Scientist: The target is a PIN domain-containing protein from Actinomycetes: MSGTWVLDSEALSLYLRGDRAMTARLAVASKRDVRVITSAATIVEADPQGAHTARLAWALSRLVVEPVTKETAKEAITRMKDSGRTGGHKYALDAIVAATARAAQPPVTVLTSDLDDLKPLCGKQVEVRQV

The starting binder is an antibody Fv: VH: EVQLVESGGGLVQPGGSLRLSCAASGFIYKYPLSHWVRQAPGKGLEWVGWISMYSGVTDYADSVKGRFTISADTSKNTAYLQMNSLRAEDTAVYYCARQYLNIFYWGQGTLVTVSS VL: DIQMTQSPSSLSASVGDRVTITCRASQDIILDLAWYQQKPGKAPKLLIYSADILQSGVPSRFSGSGSGTDFTLTISSLQPEDFATYYCQQYDEPRVTFGQGTKVEIK

Modelled complex:
């Protein structure tokens, strides 16, 4: 009875800032035996001003950080092509999040503040939920 | 299977220094926090601080900030507690604990006695 | 920092008794609470995390409840090996804190 929740950089940033709703979601994930993951690439964008360095280190200790492998990179390229999101680096981090989600143990939900970008990249098999 | 072994405890005079080690085995996670927690004789547990084994970022309790420094050697899977300007009230058993997800894995503790 | 207050600080009980220990947080910690058992000369042993999830290998006579600021550890039928000191611990923030402890003694 397990599933996977994937945090994009915006969802992770909410957790870093102590957003109570996001903190409650992660607490509930423990009770539901839900695996909470993020991509290692997400770390790049999660605290762009360096204001929450201790909270980032702490947050990474509380969730699974998935590596960006060659297989992840190949899938990210495919997702950009299939969704028509080509043209360089603009979508690369979102595509890596989507590739990570598509490889995770279903049912998979991506938590993001930007449904418009993530839904096409994730495809129909991955739920995308606004936070 | 996770084992944590503290070492380096002993008797030291007030104002002195001591370095504790916490070597971990069977724990192969990239992003854990390594905590230090102490317990004075007959007293409760007091958090001292932690280091991220991933980034080297630290945080400290106010009671030790400026006197204690936590460091790590990730190649040896070992965390360290450097204690300077020791006071009698720093006398305690010092435990290390590794945190990943919602679980803490504890060592056996090492005794530090600060006395003239 | 989040202060954790346990009650009572000590209690005496007999084998077979139902024992209840409470822990109050100074602010909402949602479900981010753990319970530990500690025997003299030993490291703390994790019993419960996330307020009510039993750690693997812990007997089912231990249970936890609560959310927000008020939490409870219950031992449904006290056994001889349960005479120990119990601590709650919050981990809702990076600066974890512990309750002052509850000593459970034989009557």
């Amino acid at each position: 009875m397990s599933g996977t929740w994937v945090l994009d950089s915006e969802a992770l940033s909410l957790y870093l800032r102590g957003d109570r709703a996001m903190t409650a979601r992660l607490a509930v994930a423990s009770k539901r035996d839900v695996r909470v993951i993020t991509s290692a690439a997400t770390i790049v964008e999660a605290d762009p001003q360096g204001a929450h360095t201790a909270r980032l280190a702490w947050a990474l200790s509380r969730l699974v950080v998935e590596p960006v492998t060659k297989e992840t990179a190949k899938e990210a390229i495919t997702r950009m092509k299939d969704s028509g999101r080509t043209g360089g680096h603009k979508y690369a981090l979102d595509a890596i999040v989507a590739a990570t989600a598509r490889a995770a143990q279903p049912p998979v939900t991506v938590l993001t503040s930007d449904l418009d970008d993530l839904k096409p990249l994730c495809g129909k098999q991955v739920e995308v939920r606004q936070v | 299977e996770v084992q944590l072994v503290e070492s380096g405890g002993g008797l030291v005079q007030p104002g002195g220094s001591l370095r504790l080690s916490c070597a971990a085995s069977g724990f192969i996670y990239k992003y854990p926090l390594s905590h230090w927690v102490r317990q004075a004789p007959g007293k409760g547990l007091e958090w001292v601080g932690w280091i991220s084994m991933y980034s080297g970022v630290t945080d400290y309790a106010d009671s030790v900030k400026g006197r204690f420094t936590i460091s790590a050697d990730t190649s040896k899977n070992t965390a360290y507690l450097q204690m300077n300007s020791l006071r009698a009230e720093d006398t305690a058993v010092y435990y290390c604990a590794r945190q990943y997800l919602n679980i803490f894995y504890w060592g056996q503790g090492t005794l530090v006695t600060v006395s003239s | 920092d989040i202060q954790m207050t346990q009650s009572p600080s000590s209690l005496s009980a007999s084998v077979g008794d139902r024992v209840t220990i409470t822990c109050r947080a100074s602010q909402d910690i949602i479900l981010d609470l753990a319970w530990y058992q500690q025997k003299p000369g030993k490291a703390p042993k994790l019993l419960i995390y996330s307020a009510d999830i039993l750690q693997s290998g812990v007997p089912s006579r231990f249970s936890g409840s609560g959310s927000g600021t008020d939490f409870t550890l219950t031992i449904s039928s006290l056994q001889p090996e349960d005479f120990a000191t119990y601590y709650c611990q919050q981990y809702d923030e990076p600066r974890v804190t512990f309750g002052q402890g509850t000593k459970v003694e034989i009557k």

Where do they meet?

Colleague: Mainly along two helical stretches of the target, R20 to K31 and T53 to R62, continuing through L63 to V65. The light chain covers the first, and both chains share the second. Numbering is sequential along each chain, and residues without a chain name are the target's. All structures and binding effects here are predictions, so experiments might show something different.

Scientist: Light-chain D28 makes a backbone hydrogen bond to R20. Does binding survive light-chain D28T intact?

Colleague: Yes, and it is predicted to improve. The threonine only grazes R20, while light-chain S50 gains a hydrogen bond to S30. The local contacts don't explain the gain. This becomes the baseline, the best design so far, on which the next trial builds.

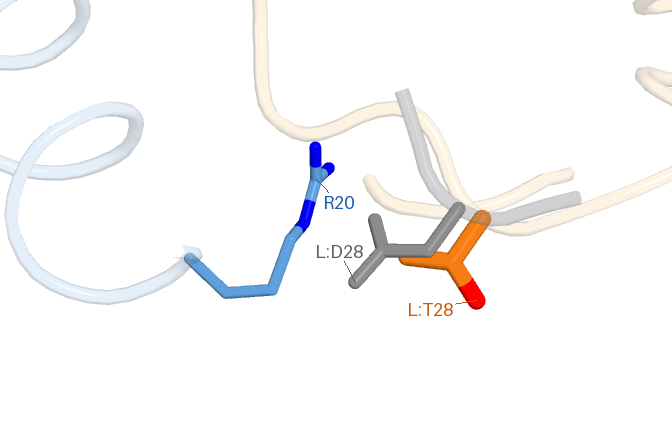
Light-chain D28T beside R20, with the old side chain gray, the new one orange and target residues blue. Throughout, dashed lines are the polar contacts of just the one model drawn; the description keeps to bonds found in a majority of the models.

Scientist: Heavy-chain L101 bonds backbone to backbone with S61 and rests against R62 and L63, while light-chain D32 forms a salt bridge with R62. I'm considering ordering heavy-chain L101V/light-chain D32P. Does it bind better or worse?

Colleague: Far worse; predicted binding drops, so the baseline stays. Valine keeps the backbone bond but loses L63, and proline hardly reaches R62. Losing the charge pair may matter, though neither change is tested alone.

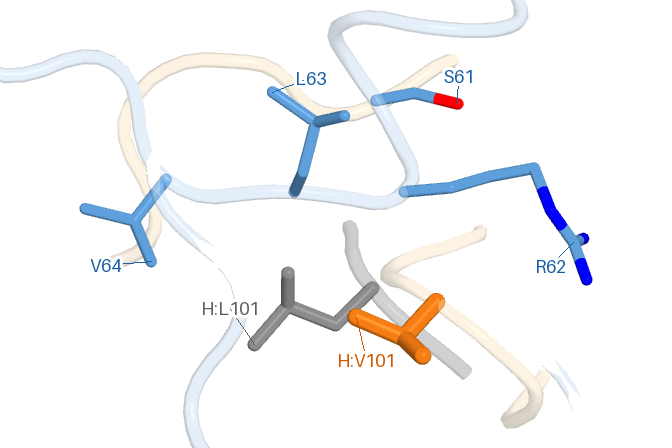
Heavy-chain L101V with target S61, R62, L63 and V64.

Scientist: Heavy-chain L33 touches A57, W58 and S61, and light-chain L31 touches A27 and K31. Is heavy-chain L33F/light-chain L31Y predicted to be the better binder?

Colleague: No, predicted far worse, and it is dropped. The antibody cannot be placed reliably, so there are no new contacts to interpret. One or both rings may be too bulky against the helices.

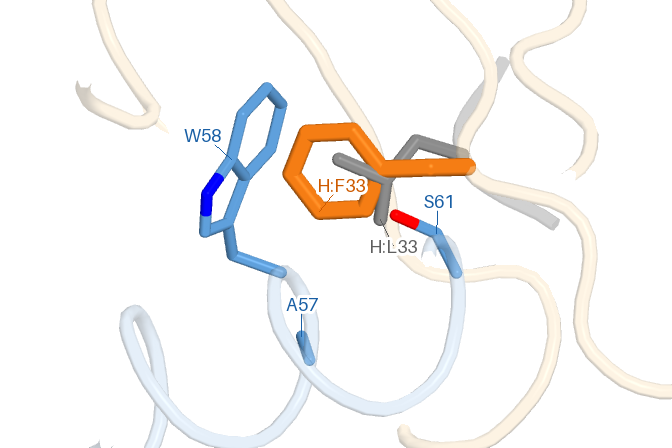
Heavy-chain L33F with target A57, W58 and S61.

Scientist: Heavy-chain S52 just brushes A57, as light-chain E93 does R55 and W58. What is the expected outcome of heavy-chain S52L/light-chain E93D?

Colleague: Likely impaired relative to the baseline, which stands. Leucine settles against A57 and aspartate stays marginal, but heavy-chain L33 loses A57, heavy-chain V57 loses A54 and light-chain P94 loses R55. The larger leucine may displace its neighbours.

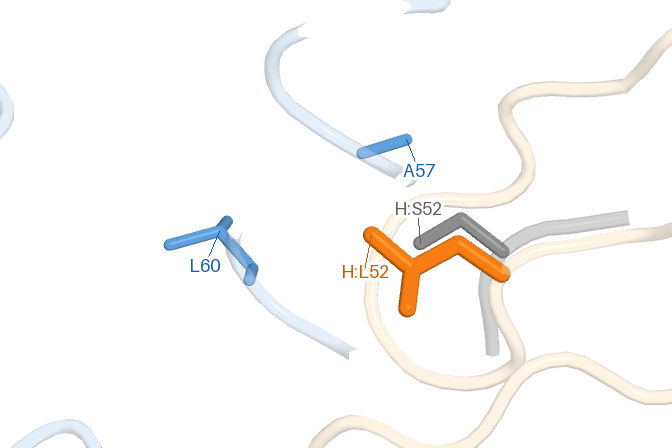
Heavy-chain S52L with target A57 and L60.

Scientist: Heavy-chain W50 lies against A54 and A57. Does binding survive heavy-chain W50I?

Colleague: It is predicted to weaken, so tryptophan stays. Isoleucine makes no lasting contact, and light-chain S50 loses its bond to S30, although light-chain Y91 and D92 gain backbone hydrogen bonds to W58 and R55 respectively. Reaching those small alanines probably takes a broad side chain.

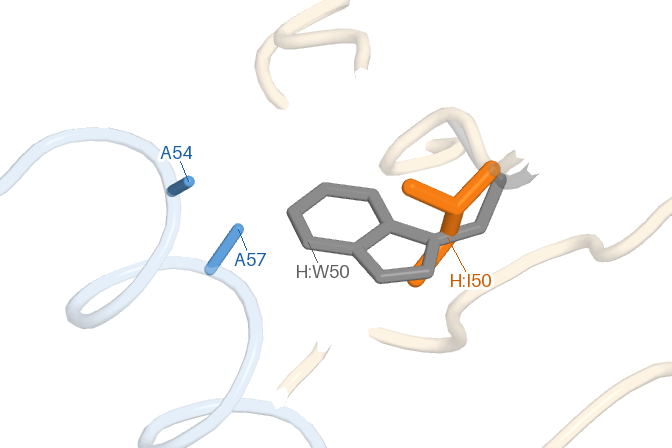
Heavy-chain W50I with target A54 and A57.

Scientist: Heavy-chain L101 holds S61, R62 and L63, and light-chain P94 meets R55 and W58. Would heavy-chain L101K/light-chain P94M bind better or worse?

Colleague: Worse in the prediction, so neither is kept. Methionine adds A54 and heavy-chain W50 gains W58, but contacts with V65, A57 and S30 are lost elsewhere. Lysine, like valine, keeps the backbone bond and loses L63, suggesting that leucine better suits that hydrophobic spot.

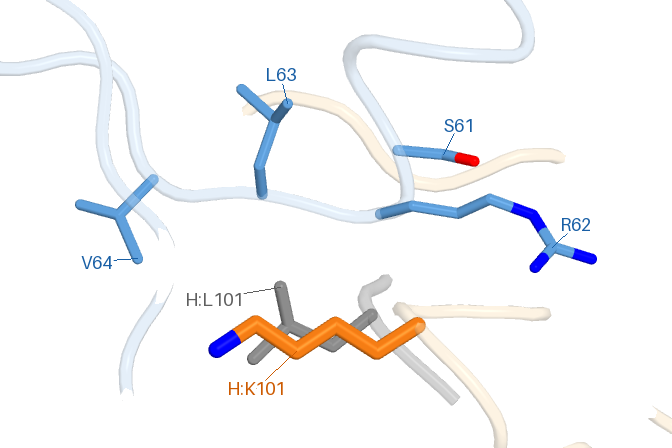
Heavy-chain L101K with target S61, R62, L63 and V64.

Scientist: Light-chain S50 hydrogen-bonds to S30, and light-chain P94 sits against R55 and W58. Is light-chain S50E/P94Y predicted to be better?

Colleague: No, predicted far worse, and the baseline holds. Glutamate touches S30 without the hydrogen bond, and tyrosine adds A54. Both proline replacements reach more target in variants that fare worse, so proline may help shape its loop, but each comes with a second change.

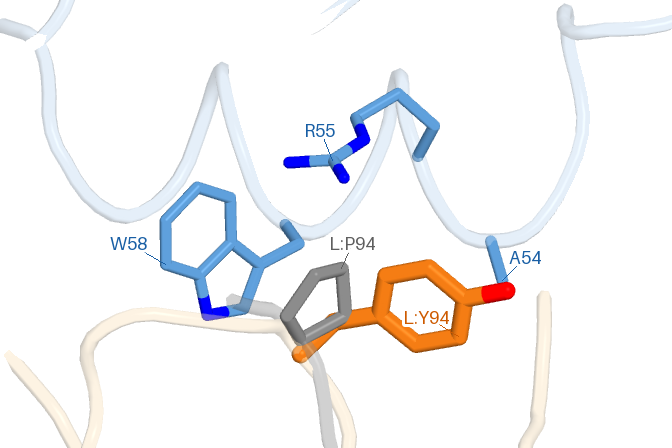
Light-chain P94Y with target A54, R55 and W58.

Scientist: Heavy-chain P32 skims S61, and light-chain D92 forms a salt bridge with R20. Give me the expected outcome of heavy-chain P32Y/light-chain D92L.

Colleague: Likely severely impaired, and it is set aside. Tyrosine still only skims S61, while leucine loses the bridge and just brushes T23, W58 and R62. Other light-chain contacts with R20, S30 and R55 go too. Leaving R20 without its acidic partner is a plausible cause.

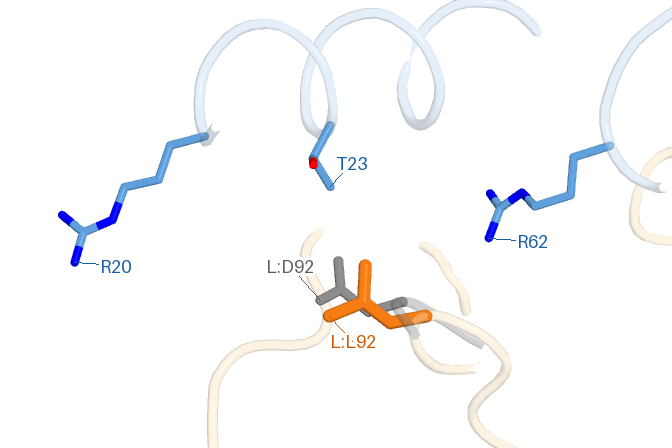
Light-chain D92L with target R20, T23 and R62.

Scientist: Heavy-chain F104 has no stable target contact, and light-chain L31 meets A27 and K31. Does binding survive heavy-chain F104Y/light-chain L31I intact?

Colleague: Yes, and modelled binding improves, making this the baseline. Tyrosine hydrogen-bonds to R62, and isoleucine adds V28. Heavy-chain Y100 gains a bond to the L63 backbone, though some contacts go, including heavy-chain N102's bond to S30. The added hydroxyl and the different branching may both refine the fit with little extra bulk, but their shares can't be separated.

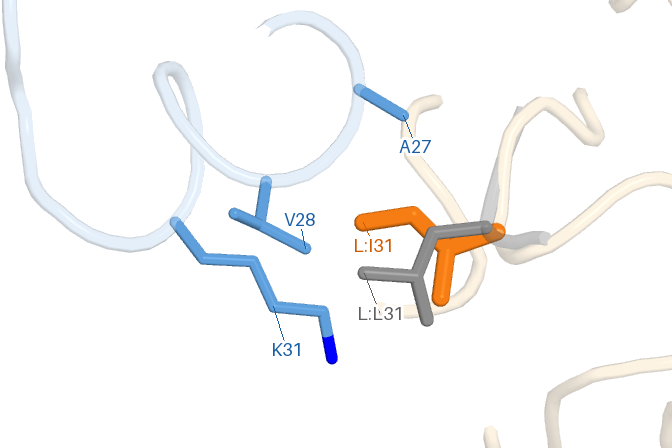
Light-chain L31I with target A27, V28 and K31.

Scientist: Light-chain D92 still pairs with R20. If I order light-chain D92P, should I expect better or worse binding?

Colleague: Far worse; computed binding falls sharply, so aspartate stays. Proline only grazes R55 and W58, while light-chain I31 loses V28 and light-chain D32 loses A27. Both replacements here remove the salt bridge, which argues for its importance, though proline may also distort the loop.

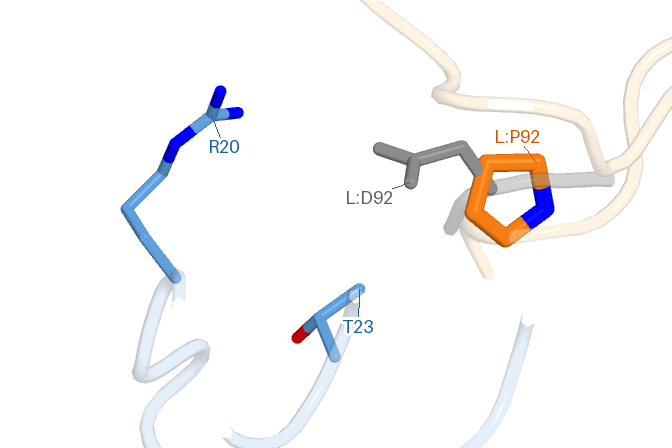
Light-chain D92P with target R20 and T23.

Scientist: Heavy-chain Y100 leans on S61 and bonds to the L63 backbone. Is heavy-chain Y100P predicted to be the better binder?

Colleague: No, predicted worse, and it isn't kept. Proline scarcely meets S61 and R62. Heavy-chain Q99 and L101 lose their bonds to the S61 backbone, and the leucine also loses L63. Proline probably bends this loop out of alignment.

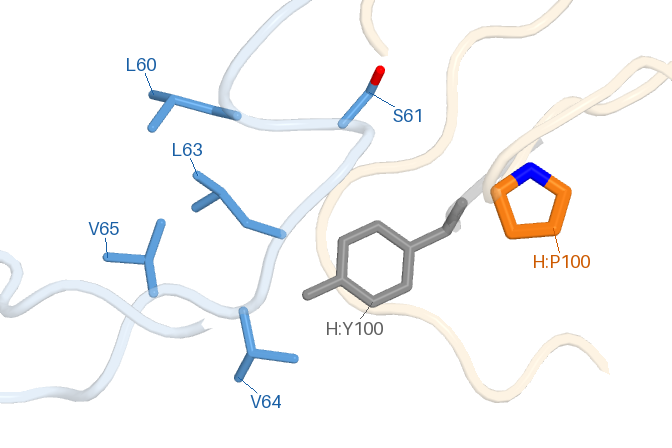
Heavy-chain Y100P with target L60, S61 and L63 to V65.

Scientist: What outcome is expected from heavy-chain Y100N, replacing that same tyrosine against S61 and L63?

Colleague: Likely impaired, leaving the baseline unchanged. Asparagine hardly reaches S61 and misses L63, and heavy-chain Q99 again loses its bond to the S61 backbone. Polarity without tyrosine's length and ring appears insufficient.

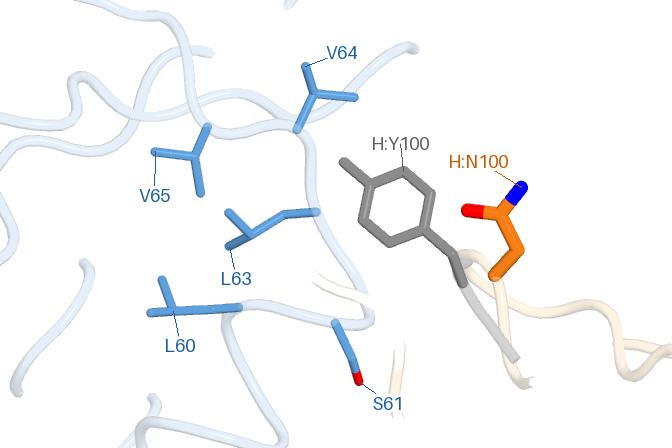
Heavy-chain Y100N with target L60, S61 and L63 to V65.

Scientist: Heavy-chain K30 makes no lasting target contact, and heavy-chain P32 skims S61. Does binding survive heavy-chain K30E/P32S?

Colleague: Yes, and it is predicted to improve, so both join the baseline. Neither new residue steadily touches the target, so contacts don't explain it. Altered charge or loop flexibility is a possibility.

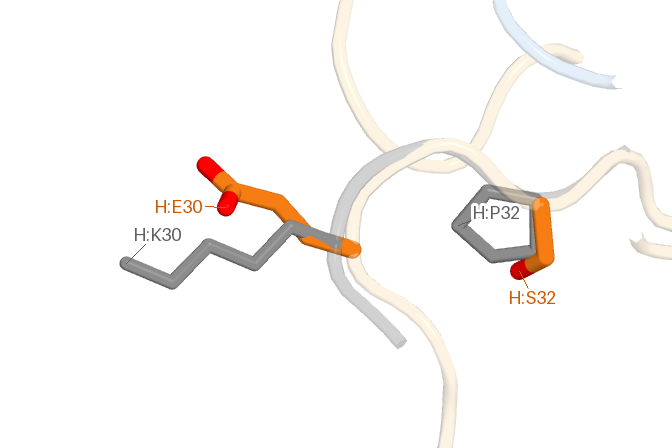
Heavy-chain K30E/P32S, with no target residue near enough to draw.

Scientist: Heavy-chain Y100 engages S61 and L63, and light-chain Y91 rests on R62. Does heavy-chain Y100G/light-chain Y91T bind better or worse?

Colleague: Worse; predicted binding drops, and neither is kept. Glycine only brushes S61, while threonine hydrogen-bonds to R62. Heavy-chain Y29 takes over the S61 and L63 contacts, but light-chain I31 trades V28 and K31 for T23, and the R20 salt bridge breaks. The antibody may shift when these rings are removed.

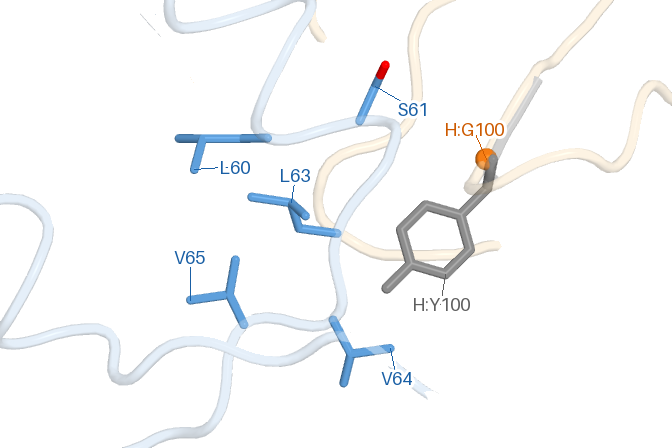
Heavy-chain Y100G with target L60, S61 and L63 to V65.

Scientist: Which design is best overall?

Colleague: The one carrying heavy-chain K30E/P32S/F104Y and light-chain D28T/L31I, predicted to bind far better than the start, with a confidently modelled interface: VH: EVQLVESGGGLVQPGGSLRLSCAASGFIYEYSLSHWVRQAPGKGLEWVGWISMYSGVTDYADSVKGRFTISADTSKNTAYLQMNSLRAEDTAVYYCARQYLNIYYWGQGTLVTVSS VL: DIQMTQSPSSLSASVGDRVTITCRASQTIIIDLAWYQQKPGKAPKLLIYSADILQSGVPSRFSGSGSGTDFTLTISSLQPEDFATYYCQQYDEPRVTFGQGTKVEIK

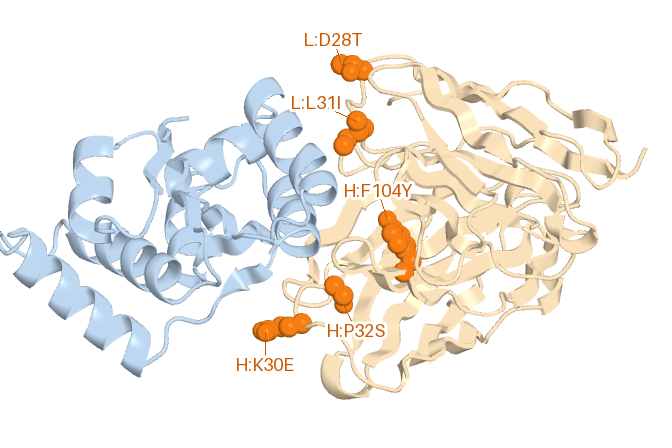
The final complex, with the target pale blue, the binder pale orange and side chains that differ from the start as orange spheres.

Scientist: What does this target want from a binder?

Colleague: Along the first helix, the predictions favor acidic partners for basic residues: light-chain D92 for R20 and light-chain D52 for K31. Branched hydrophobic light-chain I30, I31 and I53 cover the surface from T23 to K31, and the small hydroxyl side chain of light-chain S50 bonds to S30.

Along the second stretch, they favor broad heavy-chain W50 over A54, A57 and W58, with heavy-chain L33 and light-chain P94 nearby. Heavy-chain Q99, Y100 and L101 grip the backbone at S61 and L63, while heavy-chain Y104 offers R62 a hydroxyl.

They disfavor removing the acid at light-chain 92 or shrinking the aromatics at heavy-chain 50 and 100. Paired changes also caution against extra bulk at the contact surface, and every variant that introduces a proline into a contact loop is predicted to bind worse.